Changing a minibinder against a DUF6876 domain-containing protein

The target is a DUF6876 domain-containing protein from Bacteroidota: MRNANHYFGSHNGSENFYCHKPSLILYTDGVKELAEGCSAYWLIDLIISHQCHRDINLERFQVWDLKRVQDNVFTILATDGNHNEVTSQEIPFSDFPYDLATVWLVDGCLMLPSEY

The starting minibinder is: MSLLEKILKLIEKAKKSNDPDLQDTYEFLKDYVENHNEEQLYYIKNYVDPLYEYLFEEGEGDGEEFFAERFRR

All structures and binding effects here are computed predictions, not experimental findings.

Q: What does T to A at binder position 25 do to affinity for the target?

A: It reduces predicted affinity. Alanine removes a hydroxyl and a methyl group from this site in helix 2, but neither design can be placed reliably on the target, so contacts offer no explanation. The starting design remains the running best.

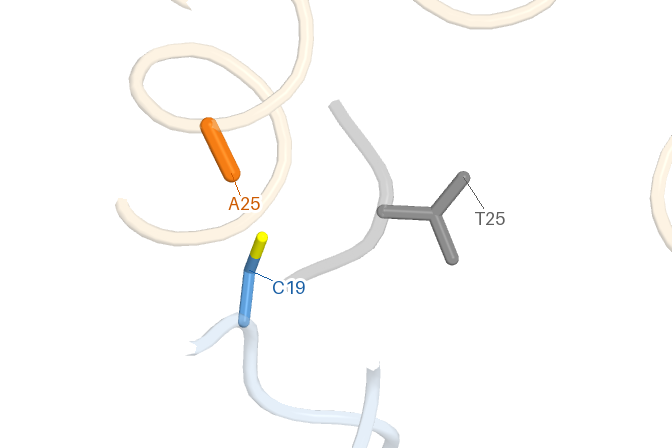
T to A at position 25 near target C19, with the old binder overlaid on the new pose, the old side chain gray, the new one orange and target residues blue. Dashes in these pictures mark polar contacts in a single prediction; only those that persist from model to model count as bonds in the text.

Q: With R to A at position 70, would the binder hold the target more firmly?

A: No, less firmly, the prediction says. Helix 4 loses a long, positively charged side chain, though the binding arrangement is too uncertain to say what it might touch. R70 stays.

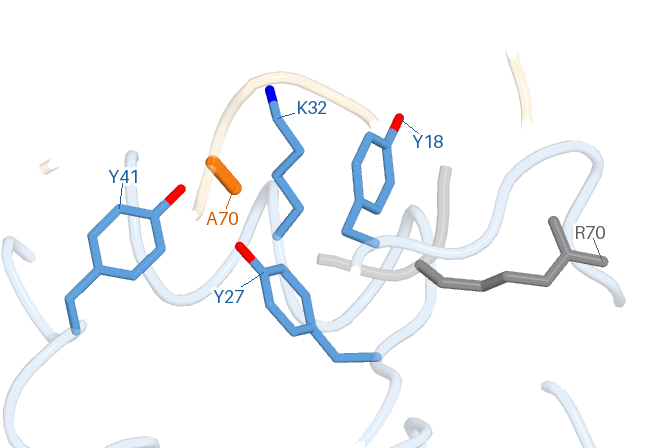
R to A at position 70, with the old binder overlaid on the new pose near target Y18, Y27, K32 and Y41.

Q: How would you describe the impact of R to F at position 70 on binding?

A: Negative, as modelled. Aromatic bulk apparently cannot stand in for arginine either, but there is still no dependable pose to interpret. The change is dropped.

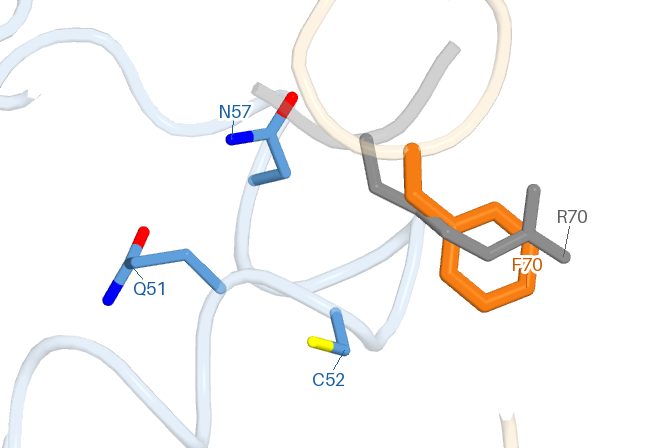
R to F at position 70, with target Q51, C52 and N57.

Q: Does the mutant with Y to Q at position 42 bind more tightly than the running best?

A: No, predicted binding is weaker. A polar amide replaces an aromatic ring in helix 3. With neither design settled on the target, the cause is unclear, and Y42 is retained.

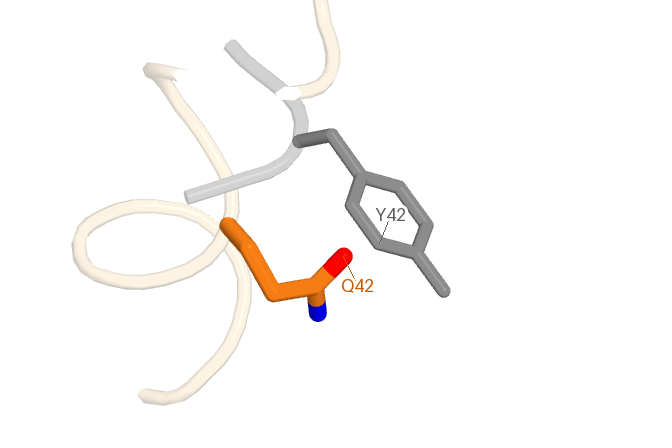
Y to Q at position 42, with the old binder overlaid on the new pose.

Q: Would N to P at position 46 be expected to raise or lower binding?

A: Raise it, by prediction, and this mutant becomes the running best. The binder now has a credible placement, with its P46, in helix 3, resting against target S49 and H50. Proline restricts the backbone and offers a compact nonpolar ring, which may shape this stretch to fit the target's helix.

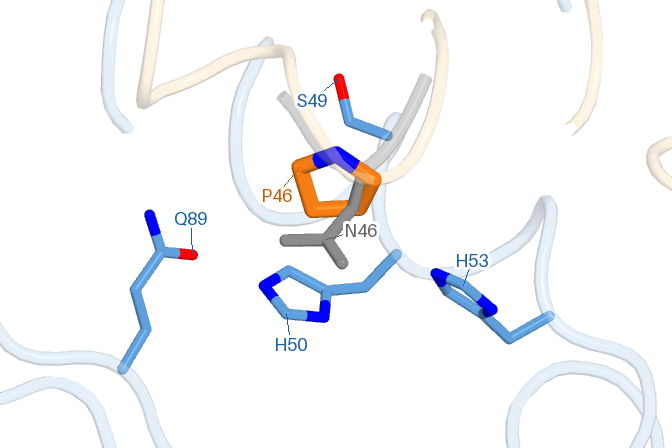
N to P at position 46, with target S49, H50, H53 and Q89.

Q: What does T to Q at position 25 do to affinity?

A: It lowers computed affinity, so T25 stays. The threonine just grazes target P22, whereas the mutant has no well-defined placement. A longer polar side chain may be hard to accommodate beside that nonpolar ring.

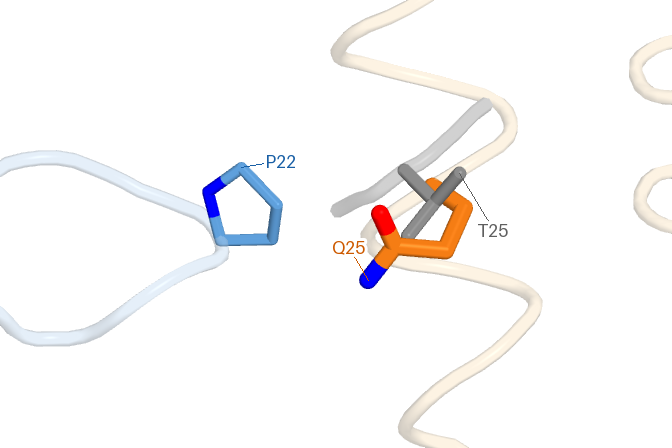
T to Q at position 25, with target P22.

Q: Would P to S at position 46 give the binder a firmer hold?

A: No, a looser one is predicted. The fit of binder P46 against target S49 and H50 gives way to an uncertain pose. Serine, like the original asparagine, lacks proline's ring and backbone restraint, which may be why. Proline is kept.

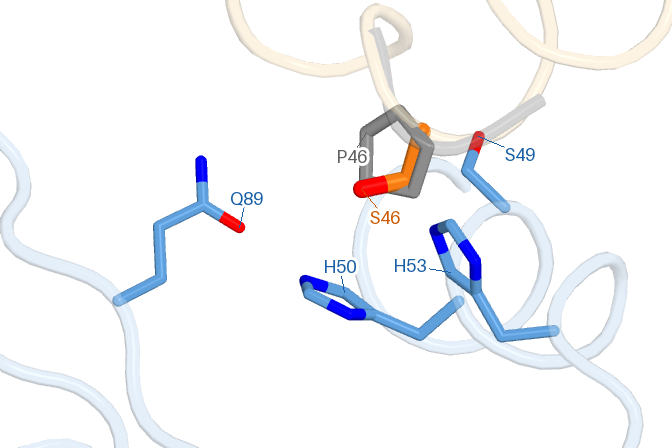
P to S at position 46, with target S49, H50, H53 and Q89.

Q: What is the impact of D to E at position 24 together with F to V at position 66?

A: Strongly negative for predicted binding, and both are discarded. In the running best, binder D24 lies against target P22 and binder F66 against target C52. The mutant cannot be positioned with confidence. The longer acid might fit poorly or the shorter valine might fall short, but their effects cannot be separated.

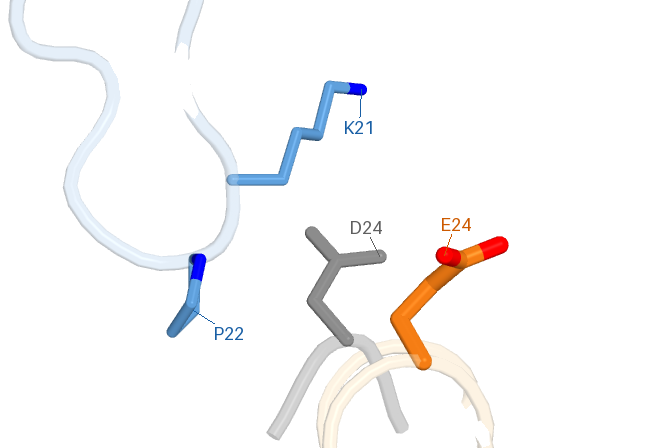
D to E at position 24, overlaid on the earlier pose beside target K21 and P22.

Q: Does the mutant with F to K at position 71 and R to N at position 73 bind more tightly?

A: No, modelled binding is far weaker, and neither change is kept. Binder F71 nestles among target S23, I25, Q51 and C52, while binder R73 hydrogen-bonds to the backbone of target N57. No reliable pose survives. Putting a charge where the ring sits is plausibly costly, though shortening residue 73 may also contribute.

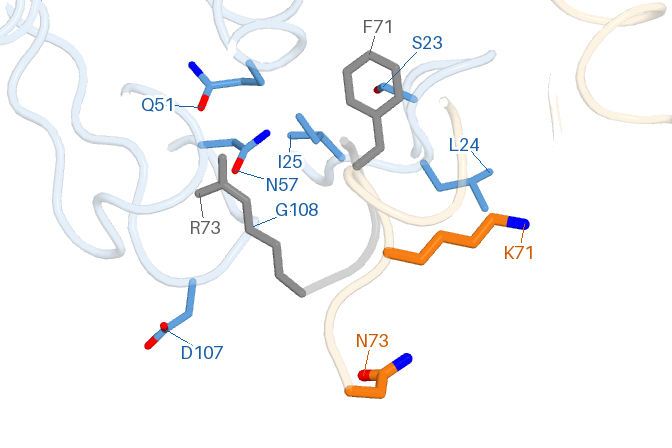
F to K at position 71 and R to N at position 73, overlaid on the earlier pose near target S23, I25, Q51 and N57.

Q: Relative to the running best, would E to Q at position 39 raise or lower binding?

A: It is expected to raise it, and Q39 joins P46 in the running best. The glutamate in helix 3 has no lasting target contact, while glutamine brushes target P92 and F93. So light a touch explains little, but a neutral amide may suit these nonpolar neighbors better than a negative charge.

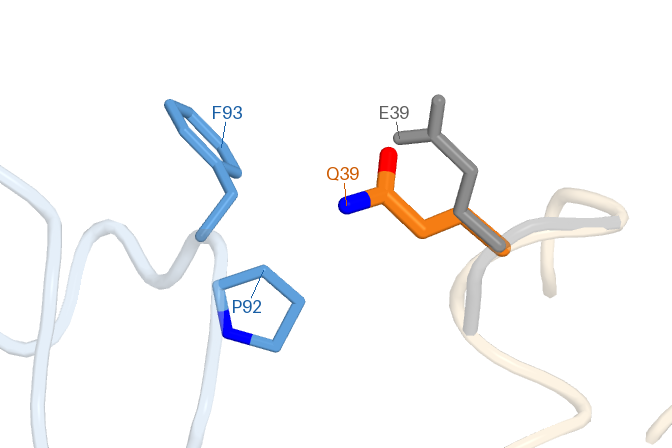
E to Q at position 39, with target P92 and F93.

Q: What does R to N at position 70 do to affinity?

A: It sharply reduces predicted affinity, so arginine stays. Binder R70 touches target C52 and hydrogen-bonds to its backbone. Asparagine still touches C52, and its own backbone bonds to target N57, but the bond to C52 is gone. Binder R72 also leaves target P22 and L24 for N57, while binder R73 bonds to the P22 backbone. Arginine's reach may help hold the whole tail in position.

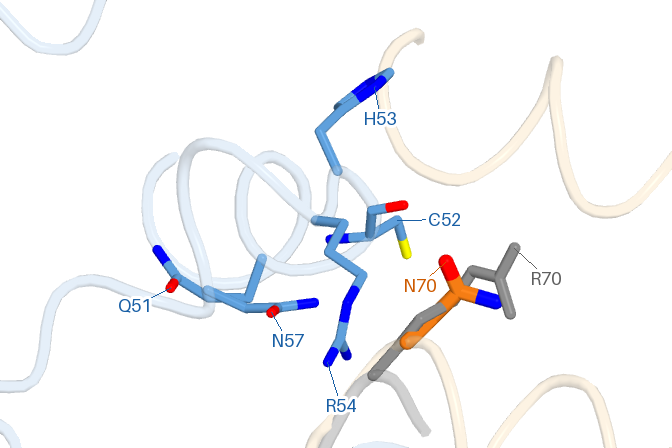
R to N at position 70, with target Q51, C52, H53, R54 and N57.

Q: With P to I at position 46 and Y to F at position 47, would the binder hold on more firmly?

A: No, much less firmly in the prediction, and the pair is dropped. Binder P46 meets target S49, H50 and H53, and binder Y47 meets target P22, S49 and C52. The mutant has no clear binding arrangement. The earlier serine result casts suspicion on losing proline, but this pair isolates neither change.

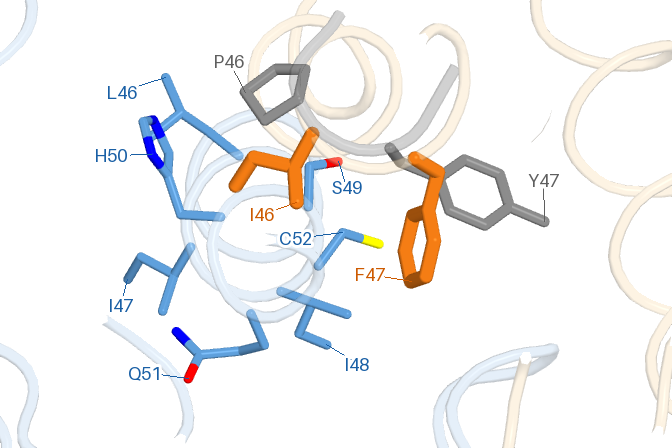
P to I at position 46 and Y to F at position 47, overlaid on the earlier pose along target L46 through C52.

Q: How would you describe the impact of P to V at position 46 alone?

A: Strongly negative for computed binding, so P46 remains. The binder again loses its defined seat on target S49, H50 and H53. Valine is nonpolar and close to proline in size, which suggests that proline's ring shape or backbone geometry matters more than hydrophobicity.

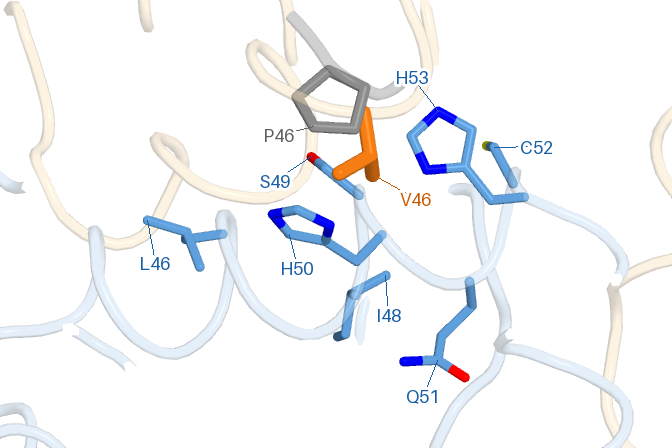
P to V at position 46, overlaid on the earlier pose near target S49, H50 and H53.

Q: Does the mutant with H to Y at position 36 bind more tightly than the running best?

A: Yes, it is predicted to bind far more tightly, and Y36 is carried forward. Histidine in this binder loop makes no persistent contact, whereas tyrosine lies against target W42, whose broad ring suits an aromatic partner. Binder Y32 gains a hydrogen bond to target D45, binder Q39 settles against target P92, and the backbone of binder Y42 bonds to target Q89, although binder Y43 leaves target I91. The new aromatic pairing may steady this whole side of the interface.

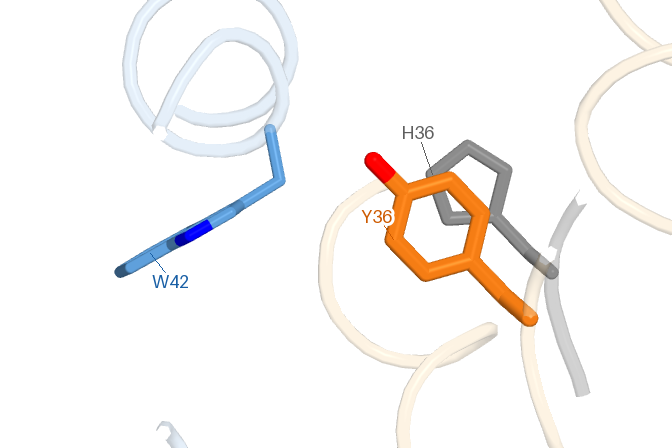
H to Y at position 36, with target W42.

Q: Would T to V at position 25 with E to G at position 58 be expected to raise or lower binding?

A: Lower it, as modelled, so neither is adopted. Valine sits more fully against target P22 than threonine does, and binder loop position 58 has no stable contact either way. New hydrogen bonds form to target H53, but binder Y47 loses target P22 and C52, and binder Q39 loses target P92. Valine may displace a neighbor, or glycine may loosen the loop.

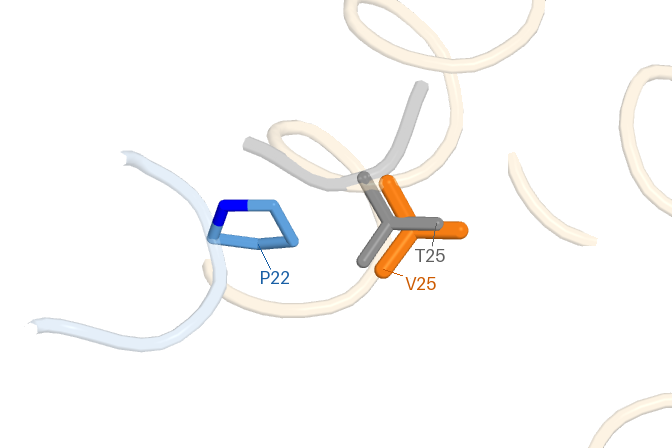
T to V at position 25, with target P22.

Q: What does Y to L at position 42 do to affinity?

A: It reduces expected affinity, and tyrosine stays. Both residues bond to target Q89 through their backbone, so the differences lie elsewhere. Binder Y43 regains target I91, but binder Y32 loses its bond to target D45 and binder P50 parts from target C52. Since glutamine also fares worse here, the ring may support the interface indirectly.

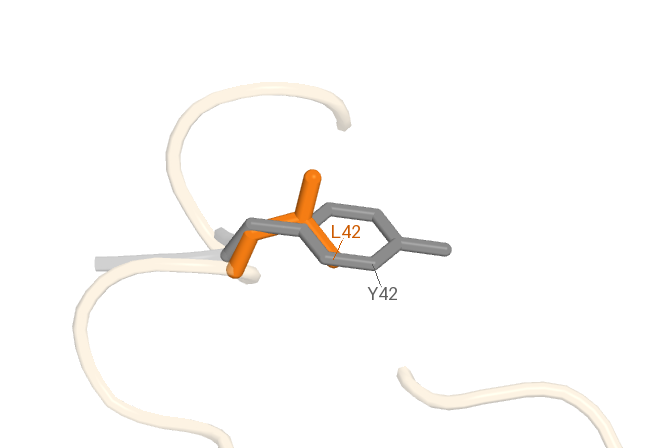
Y to L at binder position 42.

Q: Would F to Y at position 28 make the binder hold the target more firmly?

A: No, the computed hold is weaker, and F28 is kept. This helix 2 ring rests on target P22 and D45. Tyrosine keeps both contacts, reaches target H20 and hydrogen-bonds to D45. Despite further gains in helix 3, binder Y32 loses its own bond to D45, and the links from binder Q39 to target P92 and binder Y42 to target Q89 disappear. The added hydroxyl may compete for an acid that already has a partner.

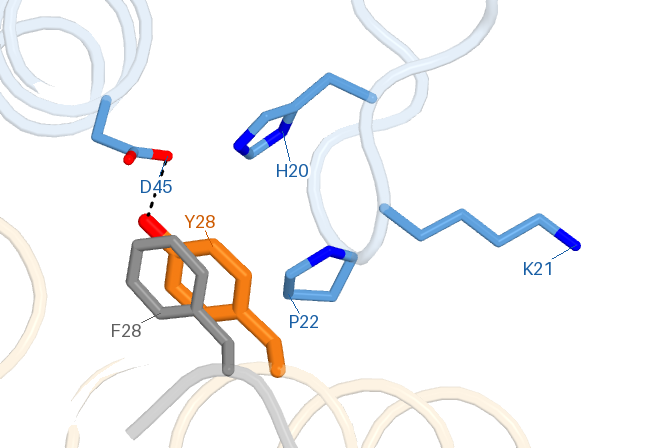
F to Y at position 28, with target H20, K21, P22 and D45.

Q: What is the impact of R to W at position 70 on binding?

A: Negative, according to the prediction, so R70 remains. Tryptophan spreads across target P22, I48, Q51 and C52, bonding to the backbone of I48 instead of C52. Meanwhile binder Y47 and F67 both lose target P22, and binder Q39 loses target P92. The large ring seems to win its contacts at its neighbors' expense.

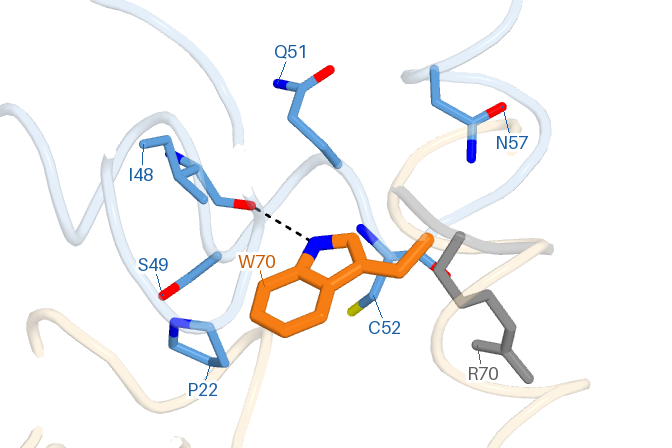
R to W at position 70, with target P22, I48, Q51 and C52.

Q: Does the mutant with Y to F at position 47 and P to A at position 50 bind more tightly?

A: Yes, tighter binding is predicted, and both changes enter the running best. Binder F47 keeps tyrosine's contacts with target P22, S49 and C52 and adds a hydrogen bond from its backbone to S49. Binder A50 touches C52 as proline does. Binder T25 and Y43 gain packing against target P22 and I91 respectively, and the backbone of binder I44 bonds to S49, while bonds from binder Y43 to target F93 and binder R70 to target N57 are lost. Removing a hydroxyl may suit this largely nonpolar patch, and alanine may relax helix 3, but neither can be credited alone.

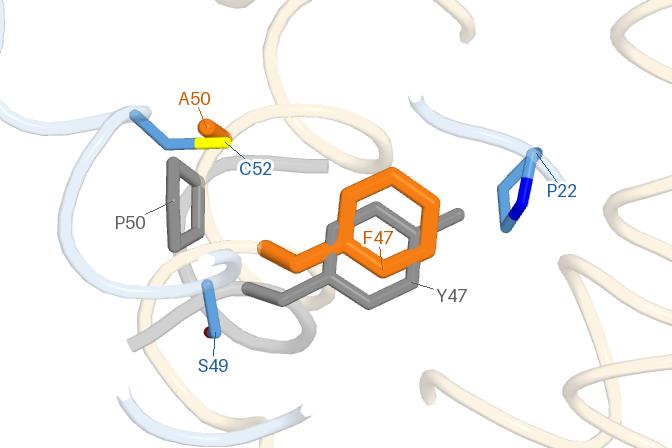
Y to F at position 47 and P to A at position 50, with target P22, S49 and C52.

The overall best design carries Y36, Q39, P46, F47 and A50, has a confidently modelled interface, and is predicted to bind far better than the start: MSLLEKILKLIEKAKKSNDPDLQDTYEFLKDYVENYNEQQLYYIKPFVDALYEYLFEEGEGDGEEFFAERFRR

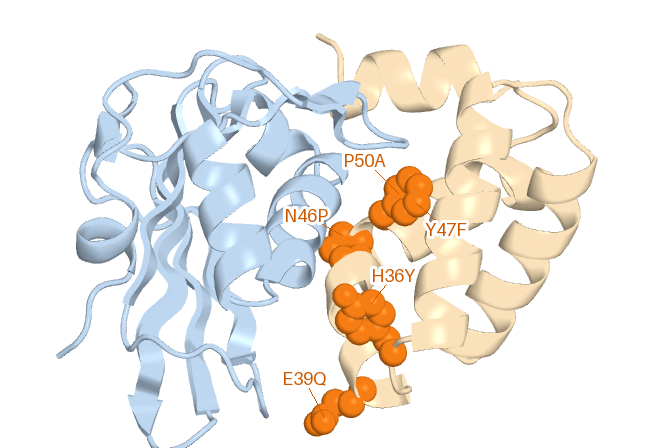
The whole final complex, with the target pale blue, the binder pale orange and side chains that differ from the start as orange spheres.

Q: What does this target want from a binder?

A: The predictions favor proline at binder position 46, against target S49, H50 and H53, tyrosine at 36, against target W42, and neutral glutamine at 39, near target P92. Each is supported by a single change. They also favor arginine at 70, which reaches the backbone of target C52 and outperforms alanine, phenylalanine, asparagine and tryptophan. Binder F47 and A50 are favored as a pair.

Aromatic side chains supply much of the remaining modelled interface. Binder F28, F47, F66, F67 and F71 cover the surface around target P22 and C52, binder Y43 lies against target W42, L46 and I91, and binder Y32 bonds to target D45. In the binder's tail, R72 and R73 hydrogen-bond to the target's backbone. Most of these roles rest on contacts or paired changes, so they are less certain.

The predictions argue against replacing binder P46, R70, T25 or Y42, adding a hydroxyl at position 28, or making the paired changes that remove F66 or F71. Above all, they favor new contacts that leave the main existing ones in place, since an extra hydrogen bond or a larger ring can cost more nearby than it adds.